# Reading a nanobody interface with ComFB

The target is competence protein ComFB from Arcobacteraceae.

Target sequence: MNVIEQLEKLLKTEVLIQVNEEIKVIEKFLLKQKDSEDLKVELDYMLDVKKYYEQVLLHIDKKILSEEDAVKILQDLEDMRDDEDDI

Starting nanobody, numbered sequentially: DVQLQESGGGLVQAGGSLRLSCAASGSTGRGILMGWWRQAPGKEREFVARIDFFGDSKLADSVKGRFTISIDSAENTLALQMNRLKPEDTAVYYCFAGKFRRYWGQGTQVTVSS

Predicted starting complex, target first:
Amino acid sequence: MNVIEQLEKLLKTEVLIQVNEEIKVIEKFLLKQKDSEDLKVELDYMLDVKKYYEQVLLHIDKKILSEEDAVKILQDLEDMRDDEDDI
Amino acid sequence: DVQLQESGGGLVQAGGSLRLSCAASGSTGRGILMGWWRQAPGKEREFVARIDFFGDSKLADSVKGRFTISIDSAENTLALQMNRLKPEDTAVYYCFAGKFRRYWGQGTQVTVSS
Repeated sequence: MNVIEQLEKLLKTEVLIQVNEEIKVIEKFLLKQKDSEDLKVELDYMLDVKKYYEQVLLHIDKKILSEEDAVKILQDLEDMRDDEDDI
Repeated sequence: DVQLQESGGGLVQAGGSLRLSCAASGSTGRGILMGWWRQAPGKEREFVARIDFFGDSKLADSVKGRFTISIDSAENTLALQMNRLKPEDTAVYYCFAGKFRRYWGQGTQVTVSS
């Protein structure tokens, strides 16, 4: 599996799954605390994160993401994997 | 771990300009979001701007049209160009980078005198 395919798999099967789960958690807390500005700010941030990784997938689909960029994105995602799993 | 080093803060008169920089290490800068938050005395931190590596940017309404965010991928540095500064822009400006966990710099003071 080449680096573009590895990145696509990681984004679809792990990263975006985790991002969507975090968004659901924040939305659940907002139902209980509808006036929380902190939760609204965190939701906006996570939506921006989701948008970015969806754009990476779009660039892969359109075949405009270079292998060099894919290696660098994959490196950051792999290096930060443990950070996301810590509460 | 990502480490962030901010620079470019200072004292400026209203109507003036400043350019903040943030150097990132420990990351390629491709797989993360980067941006700026600020905190004025007695206020909570507020979002200022963020940018992704494809150049898609978002700015707070209070700074749209006055601030520009950019990234230099070759140097892995983030910049915030601040034009037409107002006294209400006075704050400590923090660079951030990350995915879920955000890494923060130490902050740089911007003071806008009337």

All structures and binding effects described here are predicted by computation rather than measured.

## CDR1 and its neighbouring loops

Q: Binder Thr28 and Gly31 hydrogen-bond to target Asp76, while Phe54 lies against the target's Tyr52, Val56 and His59. What follows from changing threonine 28 to valine, glycine 31 to glutamine and phenylalanine 54 to arginine?

A: The candidate is a far poorer predicted binder, so the starting design remains the parent sequence. No reliable pose emerges. Valine lacks threonine's hydroxyl, which may contribute.

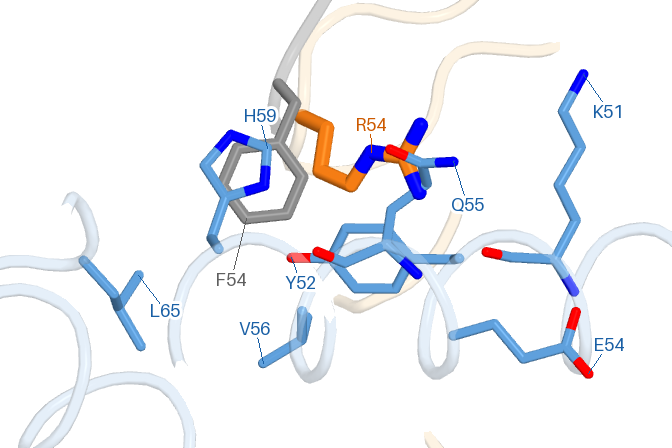
Phenylalanine 54 to arginine, overlaid on the parent's pose near target Tyr52, Gln55 and His59, with the old side chain gray, the new orange and target residues blue. These views use one predicted model apiece and draw its polar contacts as dashes; the text goes by what most predictions agree on, which may be fewer bonds.

Q: Binder Thr28 also bonds to the backbone of target Lys72, and Leu33 rests on target Asp48, Val49 and Tyr52. How do threonine 28 to arginine and leucine 33 to arginine fare?

A: They score far below the parent, with no dependable pose. Long, charged side chains may fit these close contacts badly, despite the acids nearby.

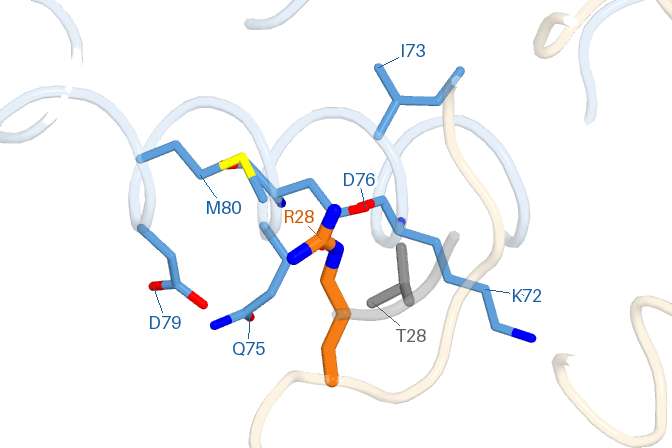
Threonine 28 to arginine, overlaid on the parent's pose near target Lys72, Gln75 and Asp76.

Q: What if threonine 28 to arginine, at target Asp76, comes with phenylalanine 53 to isoleucine, where the ring touches target Tyr52 and Asp69?

A: This is a much poorer predicted binder. Binder Ile53 meets target Tyr52 and Ile73, but Arg28 finds no lasting partner and Arg30 loses its salt bridge to target Asp69. CDR1 seems to loosen.

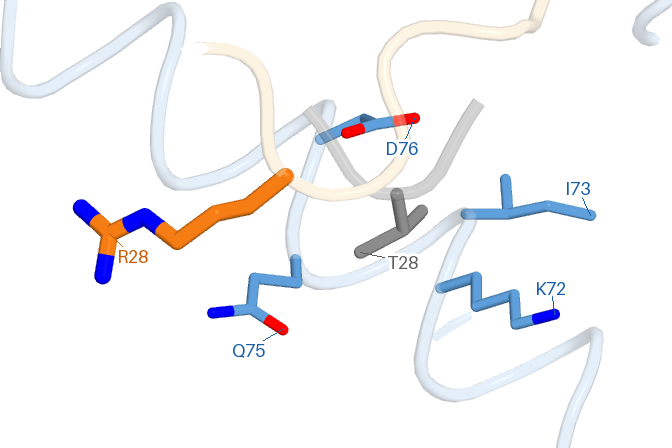
Threonine 28 to arginine, with target Lys72, Ile73 and Asp76.

Q: Binder Gly29 bonds through its backbone to target Asp76, while Leu33 and Phe54 flank target Tyr52. What comes of glycine 29 to lysine, leucine 33 to isoleucine and phenylalanine 54 to tyrosine?

A: The candidate falls far below the parent. Its placement is too uncertain for contacts to explain why.

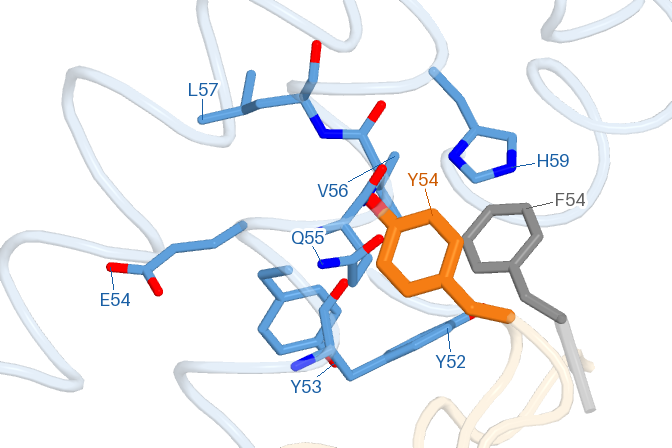
Phenylalanine 54 to tyrosine, overlaid on the parent's pose near target Tyr52, Gln55 and His59.

Q: Both binder Gly29 and Gly31 make backbone bonds to target Asp76, and Gly31 also bonds to target Tyr53. What about glycine 29 to histidine with glycine 31 to methionine?

A: Predicted binding is much poorer, and the pose is unresolved. Glycine permits tight turns and close approaches, which added side chains may obstruct.

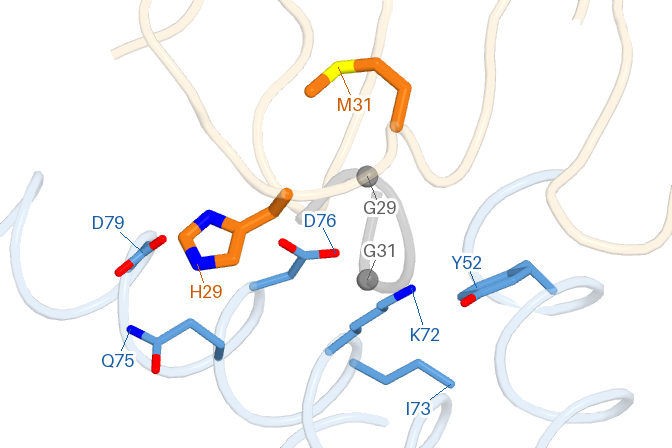
Glycine 29 to histidine and glycine 31 to methionine, with target Tyr52, Lys72 and Asp76.

Q: Binder Ile32 touches target Met80, Phe54 touches target His59, and Gly98 bonds to target Tyr45. How do isoleucine 32 to methionine, phenylalanine 54 to tryptophan and glycine 98 to arginine do?

A: Together they score far below the parent and yield no trustworthy pose. Crowding is possible, but unconfirmed.

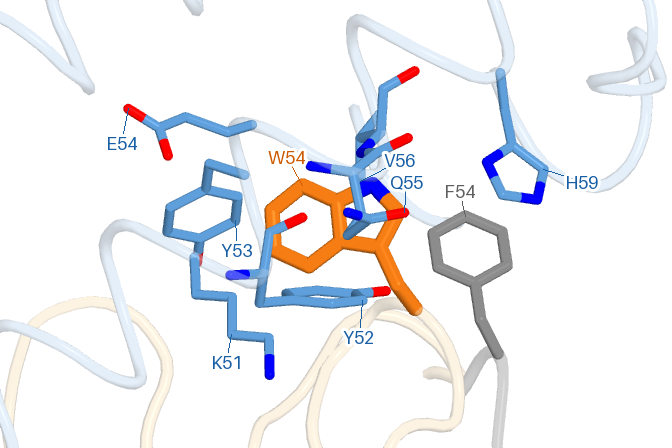
Phenylalanine 54 to tryptophan, overlaid on the parent's pose near target Tyr52, Gln55 and His59.

Q: With binder Thr28 at target Asp76 and Leu33 on target Val49, what do threonine 28 to lysine and leucine 33 to asparagine bring?

A: They give a far poorer predicted binder with no settled pose. Losing both a short hydrogen-bonding group and a hydrophobic contact may be responsible.

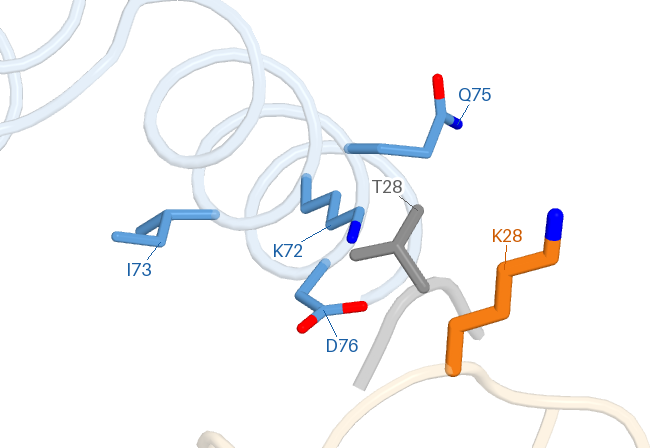
Threonine 28 to lysine, with target Lys72, Gln75 and Asp76.

## The aromatic contacts of CDR2 and CDR3

Q: Binder Phe53 touches target Tyr52 and Asp69, while Phe100 covers target Gln18, Val19, Met46 and Glu84. What happens with phenylalanine 53 to arginine and phenylalanine 100 to leucine?

A: The candidate scores below the parent. Binder Arg53 pairs with target Asp76, and Leu100 reaches target Met80. However, the pose shifts and binder Ser27 and Thr28 lose hydrogen bonds, so the salt bridge may come at CDR1's expense.

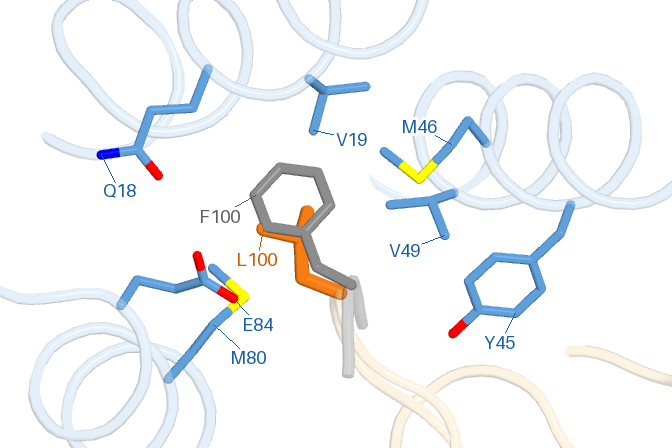
Phenylalanine 100 to leucine, with target Val19, Met46, Met80 and Glu84.

Q: Binder Ser27 bonds to target Asp76, and Phe54 spans target Tyr52, Gln55, Val56, His59 and Leu65. What of serine 27 to tyrosine with phenylalanine 54 to valine?

A: The result is a poorer predicted binder. Its Tyr27 bonds to target Asp83 instead, and Val54 no longer reaches target Val56 or Leu65. Either change could matter.

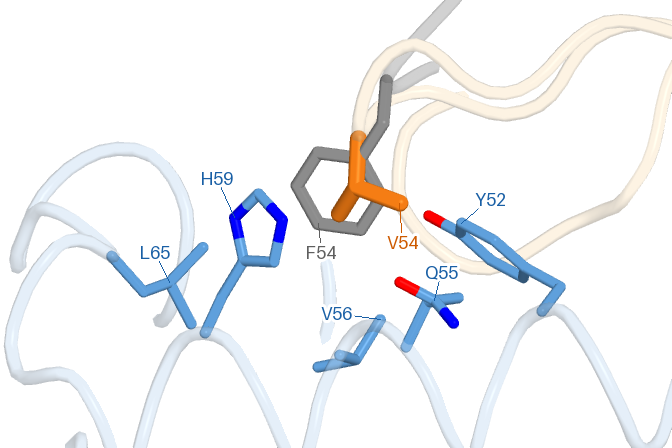
Phenylalanine 54 to valine, with target Tyr52, Gln55 and His59.

Q: Binder Phe54 sits by target His59, and Phe100 by target Val19 and Met46. How do phenylalanine 54 to tyrosine and phenylalanine 100 to valine compare?

A: This candidate scores above the parent and takes its place. Binder Tyr54 adds a hydrogen bond to target His59, Val100 fits against target Val19, Glu22 and Met46, and Arg50 gains a salt bridge to target Asp44. The added polar contacts plausibly help, though neither replacement is tested alone.

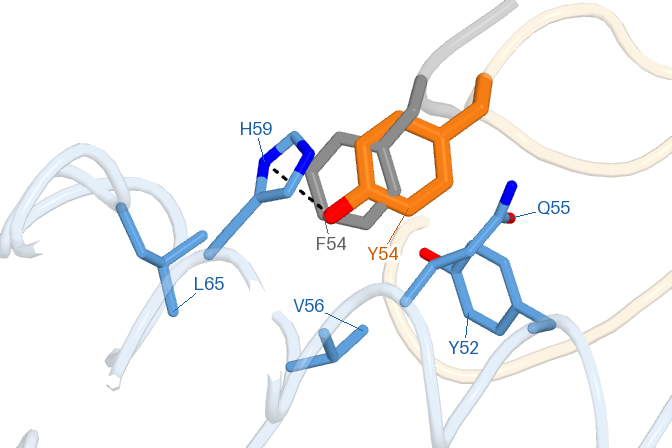
Phenylalanine 54 to tyrosine, with target Tyr52, Gln55, Val56 and His59.

Q: Binder Leu33 rests on target Asp48, Val49 and Tyr52, and Val100 on target Val19, Glu22 and Met46. What follows leucine 33 to valine and valine 100 to tryptophan?

A: The candidate is a far poorer predicted binder. Its Val33 leaves target Val49 and Tyr52, while Trp100 reaches target Val15 and Met80. The pose moves and CDR1 loses hydrogen bonds, perhaps to accommodate the large ring.

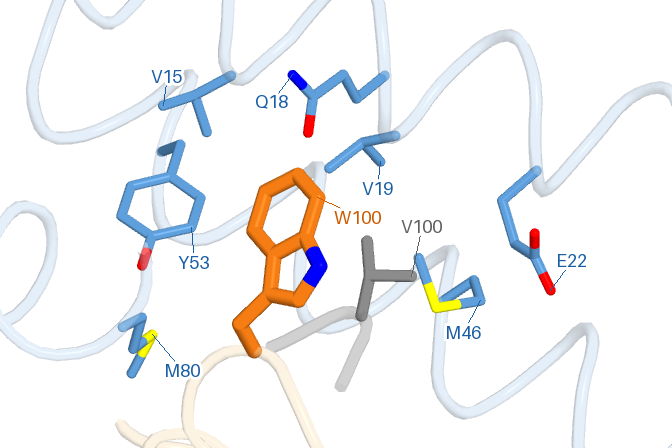
Valine 100 to tryptophan, with target Val15, Gln18, Val19 and Met80.

Q: Suppose valine 100 to tryptophan, beside target Val19, accompanies arginine 102 to glutamine, where the arginine pairs with target Glu42. What then?

A: It scores far below the parent, without a credible pose. Added bulk and a missing charge are both suspects.

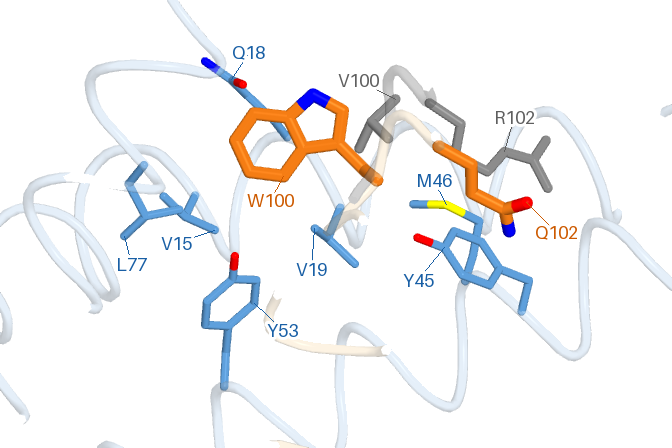
Valine 100 to tryptophan and arginine 102 to glutamine, with target Val19, Tyr45 and Met46.

## Around target Asp76 and Tyr52

Q: Binder Ser27 bonds to target Asp76, Arg30 pairs with target Asp69, and Tyr103 bonds to target Asp83. What do serine 27 to aspartate, arginine 30 to asparagine and tyrosine 103 to valine do?

A: They make a much poorer predicted binder. In a shifted pose, binder Asn30 and Val103 hold no stable contacts, and Asp27 faces target Asp76. Repulsion probably compounds the lost bonds.

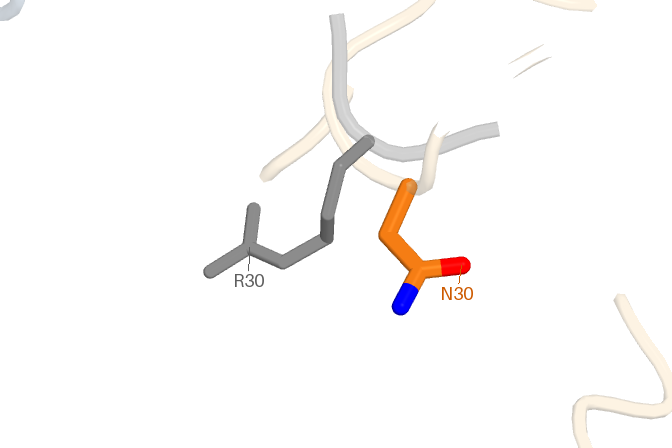
Arginine 30 to asparagine, with the old binder overlaid on the new pose and no target residue close enough to draw.

Q: Binder Gly31 bonds to target Tyr53 and Asp76, and Ile32 touches target Met80. How do glycine 31 to tryptophan and isoleucine 32 to phenylalanine fare?

A: The pair scores far below the parent, and no convincing pose forms. Adjacent rings may overfill this space.

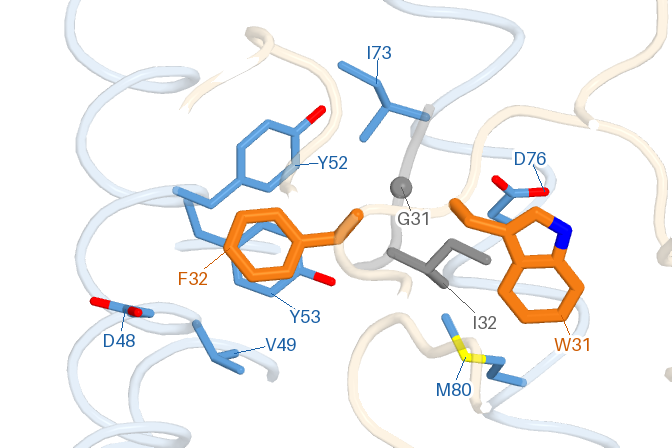
Glycine 31 to tryptophan and isoleucine 32 to phenylalanine, overlaid on the parent's pose near target Tyr52, Tyr53, Asp76 and Met80.

Q: Binder Ser27 bonds to target Asp76, and Asp52 lies against target Tyr52. What about serine 27 to histidine with aspartate 52 to tryptophan?

A: Predicted binding is poorer. Binder His27 touches target Asp76 without the hydrogen bond, and Trp52 meets target Lys51 and Tyr52. Binder Arg50 also loses target Asp44, so the new packing may not repay the missing polar contacts.

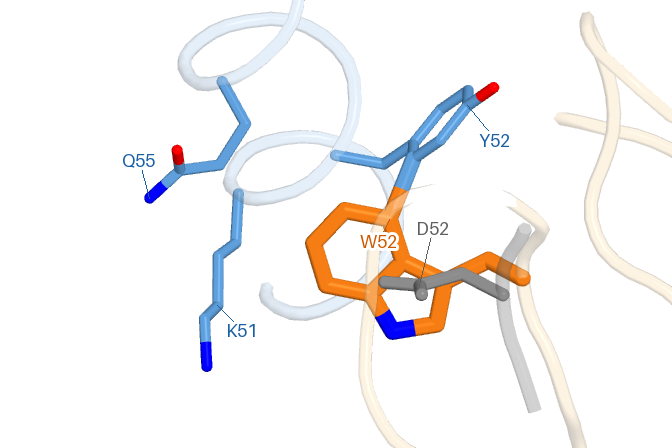
Aspartate 52 to tryptophan, with target Lys51, Tyr52 and Gln55.

Q: Binder Asp52 touches target Tyr52, Tyr54 bonds to target His59, and Lys99 pairs with target Glu84. What results from aspartate 52 to leucine, tyrosine 54 to leucine and lysine 99 to aspartate?

A: This is a better predicted binder, and it becomes the parent sequence. Binder Leu52 nestles against target Lys51, Tyr52 and Gln55, while the backbones of Phe53 and Leu54 bond to target Gln55. Binder Asp99 gives up the salt bridge but keeps a backbone bond to target Tyr45. A closer CDR2 fit may explain the gain, though the replacements cannot be separated.

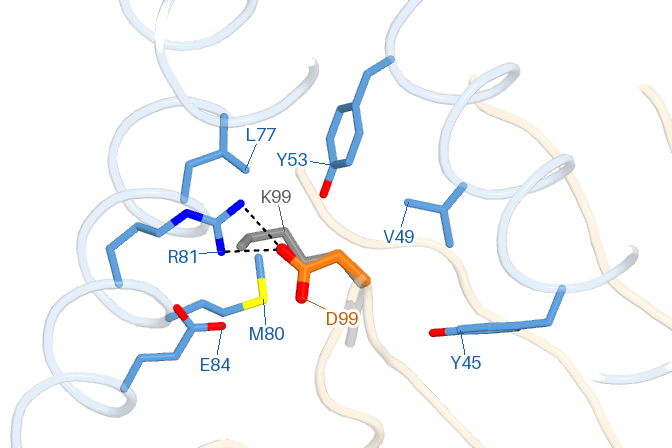
Lysine 99 to aspartate, with target Tyr45, Tyr53, Met80 and Glu84.

## Along the target's Tyr45 helix

Q: Binder Leu33 now spans target Tyr45, Asp48, Val49 and Tyr52, while Lys58 and Arg102 pair with target Asp48 and Glu42 respectively. What comes of leucine 33 to valine, lysine 58 to alanine and arginine 102 to glutamine?

A: The candidate drops far below the parent. Both salt bridges vanish, and binder Val33 retains only target Val49 and Tyr52. Shorter reach and lost charge pairing likely combine.

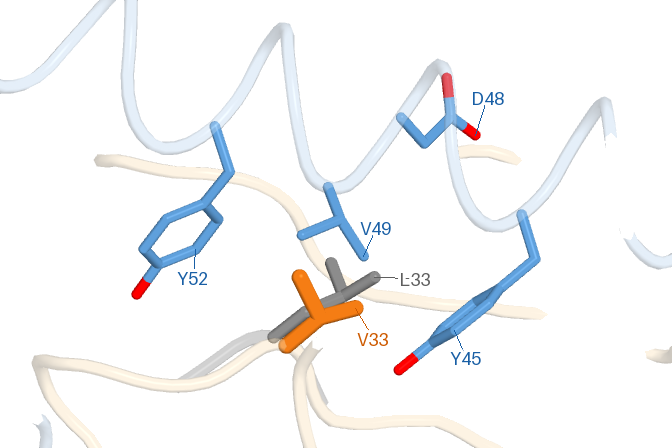
Leucine 33 to valine, with target Tyr45, Asp48, Val49 and Tyr52.

Q: What if leucine 33 to valine and arginine 102 to glutamine, on that same helix, accompany glycine 29 to serine, where the backbone bonds to target Asp76?

A: This too is a far poorer predicted binder. Its Ser29 only grazes target Asp76, Val33 misses target Tyr52, and Gln102 lacks the salt bridge. Binder Lys58 is intact here, which casts suspicion on the shared replacements without proving their role.

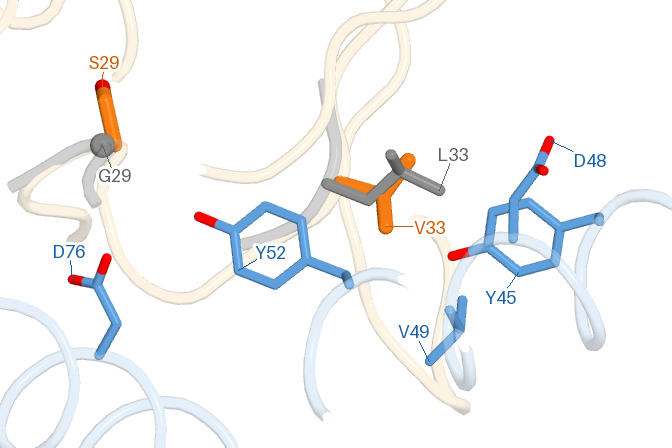
Leucine 33 to valine and glycine 29 to serine, with target Tyr45, Val49, Tyr52 and Asp76.

Q: Binder Leu54 lies on target Gln55 and His59, and Gly98 now just brushes target Tyr45 and Val49. How do leucine 54 to glycine and glycine 98 to proline do?

A: They score far below the parent. Binder Pro98 presses against target Tyr45 and Val49, but Gly54 loses its hold and Asp99 loses its bond to target Tyr45. Proline may distort CDR3 while glycine loosens CDR2.

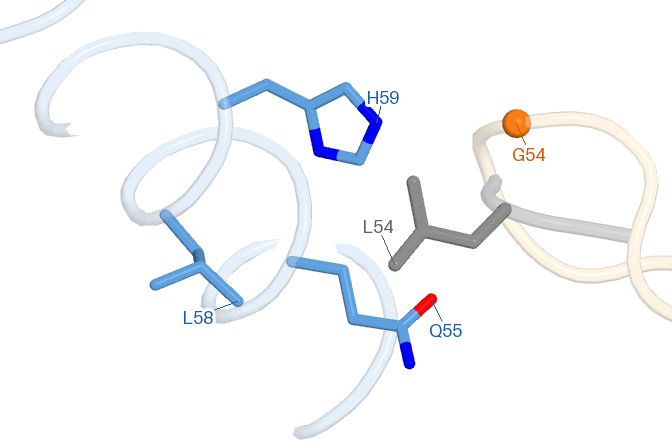
Leucine 54 to glycine, with target Gln55, Leu58 and His59.

## The whole interface

The best design carries aspartate 52 to leucine, phenylalanine 54 to leucine, lysine 99 to aspartate and phenylalanine 100 to valine. It is a far better predicted binder than the start, with a confidently modelled interface.

Final sequence: DVQLQESGGGLVQAGGSLRLSCAASGSTGRGILMGWWRQAPGKEREFVARILFLGDSKLADSVKGRFTISIDSAENTLALQMNRLKPEDTAVYYCFAGDVRRYWGQGTQVTVSS

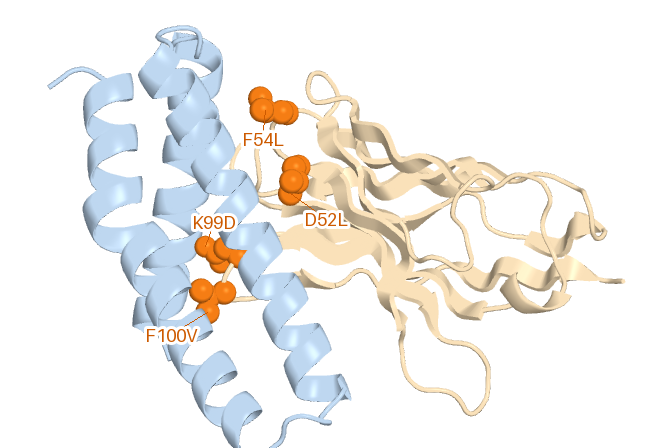
The final complex, with the target pale blue, the binder pale orange and the side chains that differ from the start as orange spheres.

Every candidate combines replacements, so single-position preferences remain inferences. The predictions favor a compact CDR1 around target Asp76, with small hydroxyl side chains at binder positions 27 and 28 and glycines at 29 and 31. They favor hydrophobic packing along the target's Tyr45 to His59 stretch, from binder Leu33, Leu52, Phe53 and Leu54, with backbone bonds to target Gln55. A modest valine at binder position 100 suits the patch near target Val19.

Positive charge is favored where it already has a partner: binder Arg30 with target Asp69, Arg50 and Lys58 with target Asp48, and Arg102 with target Glu42. The predictions argue against bulk or added charge in CDR1, shortening binder Leu33, stripping the side chain from position 54, and tryptophan at position 100.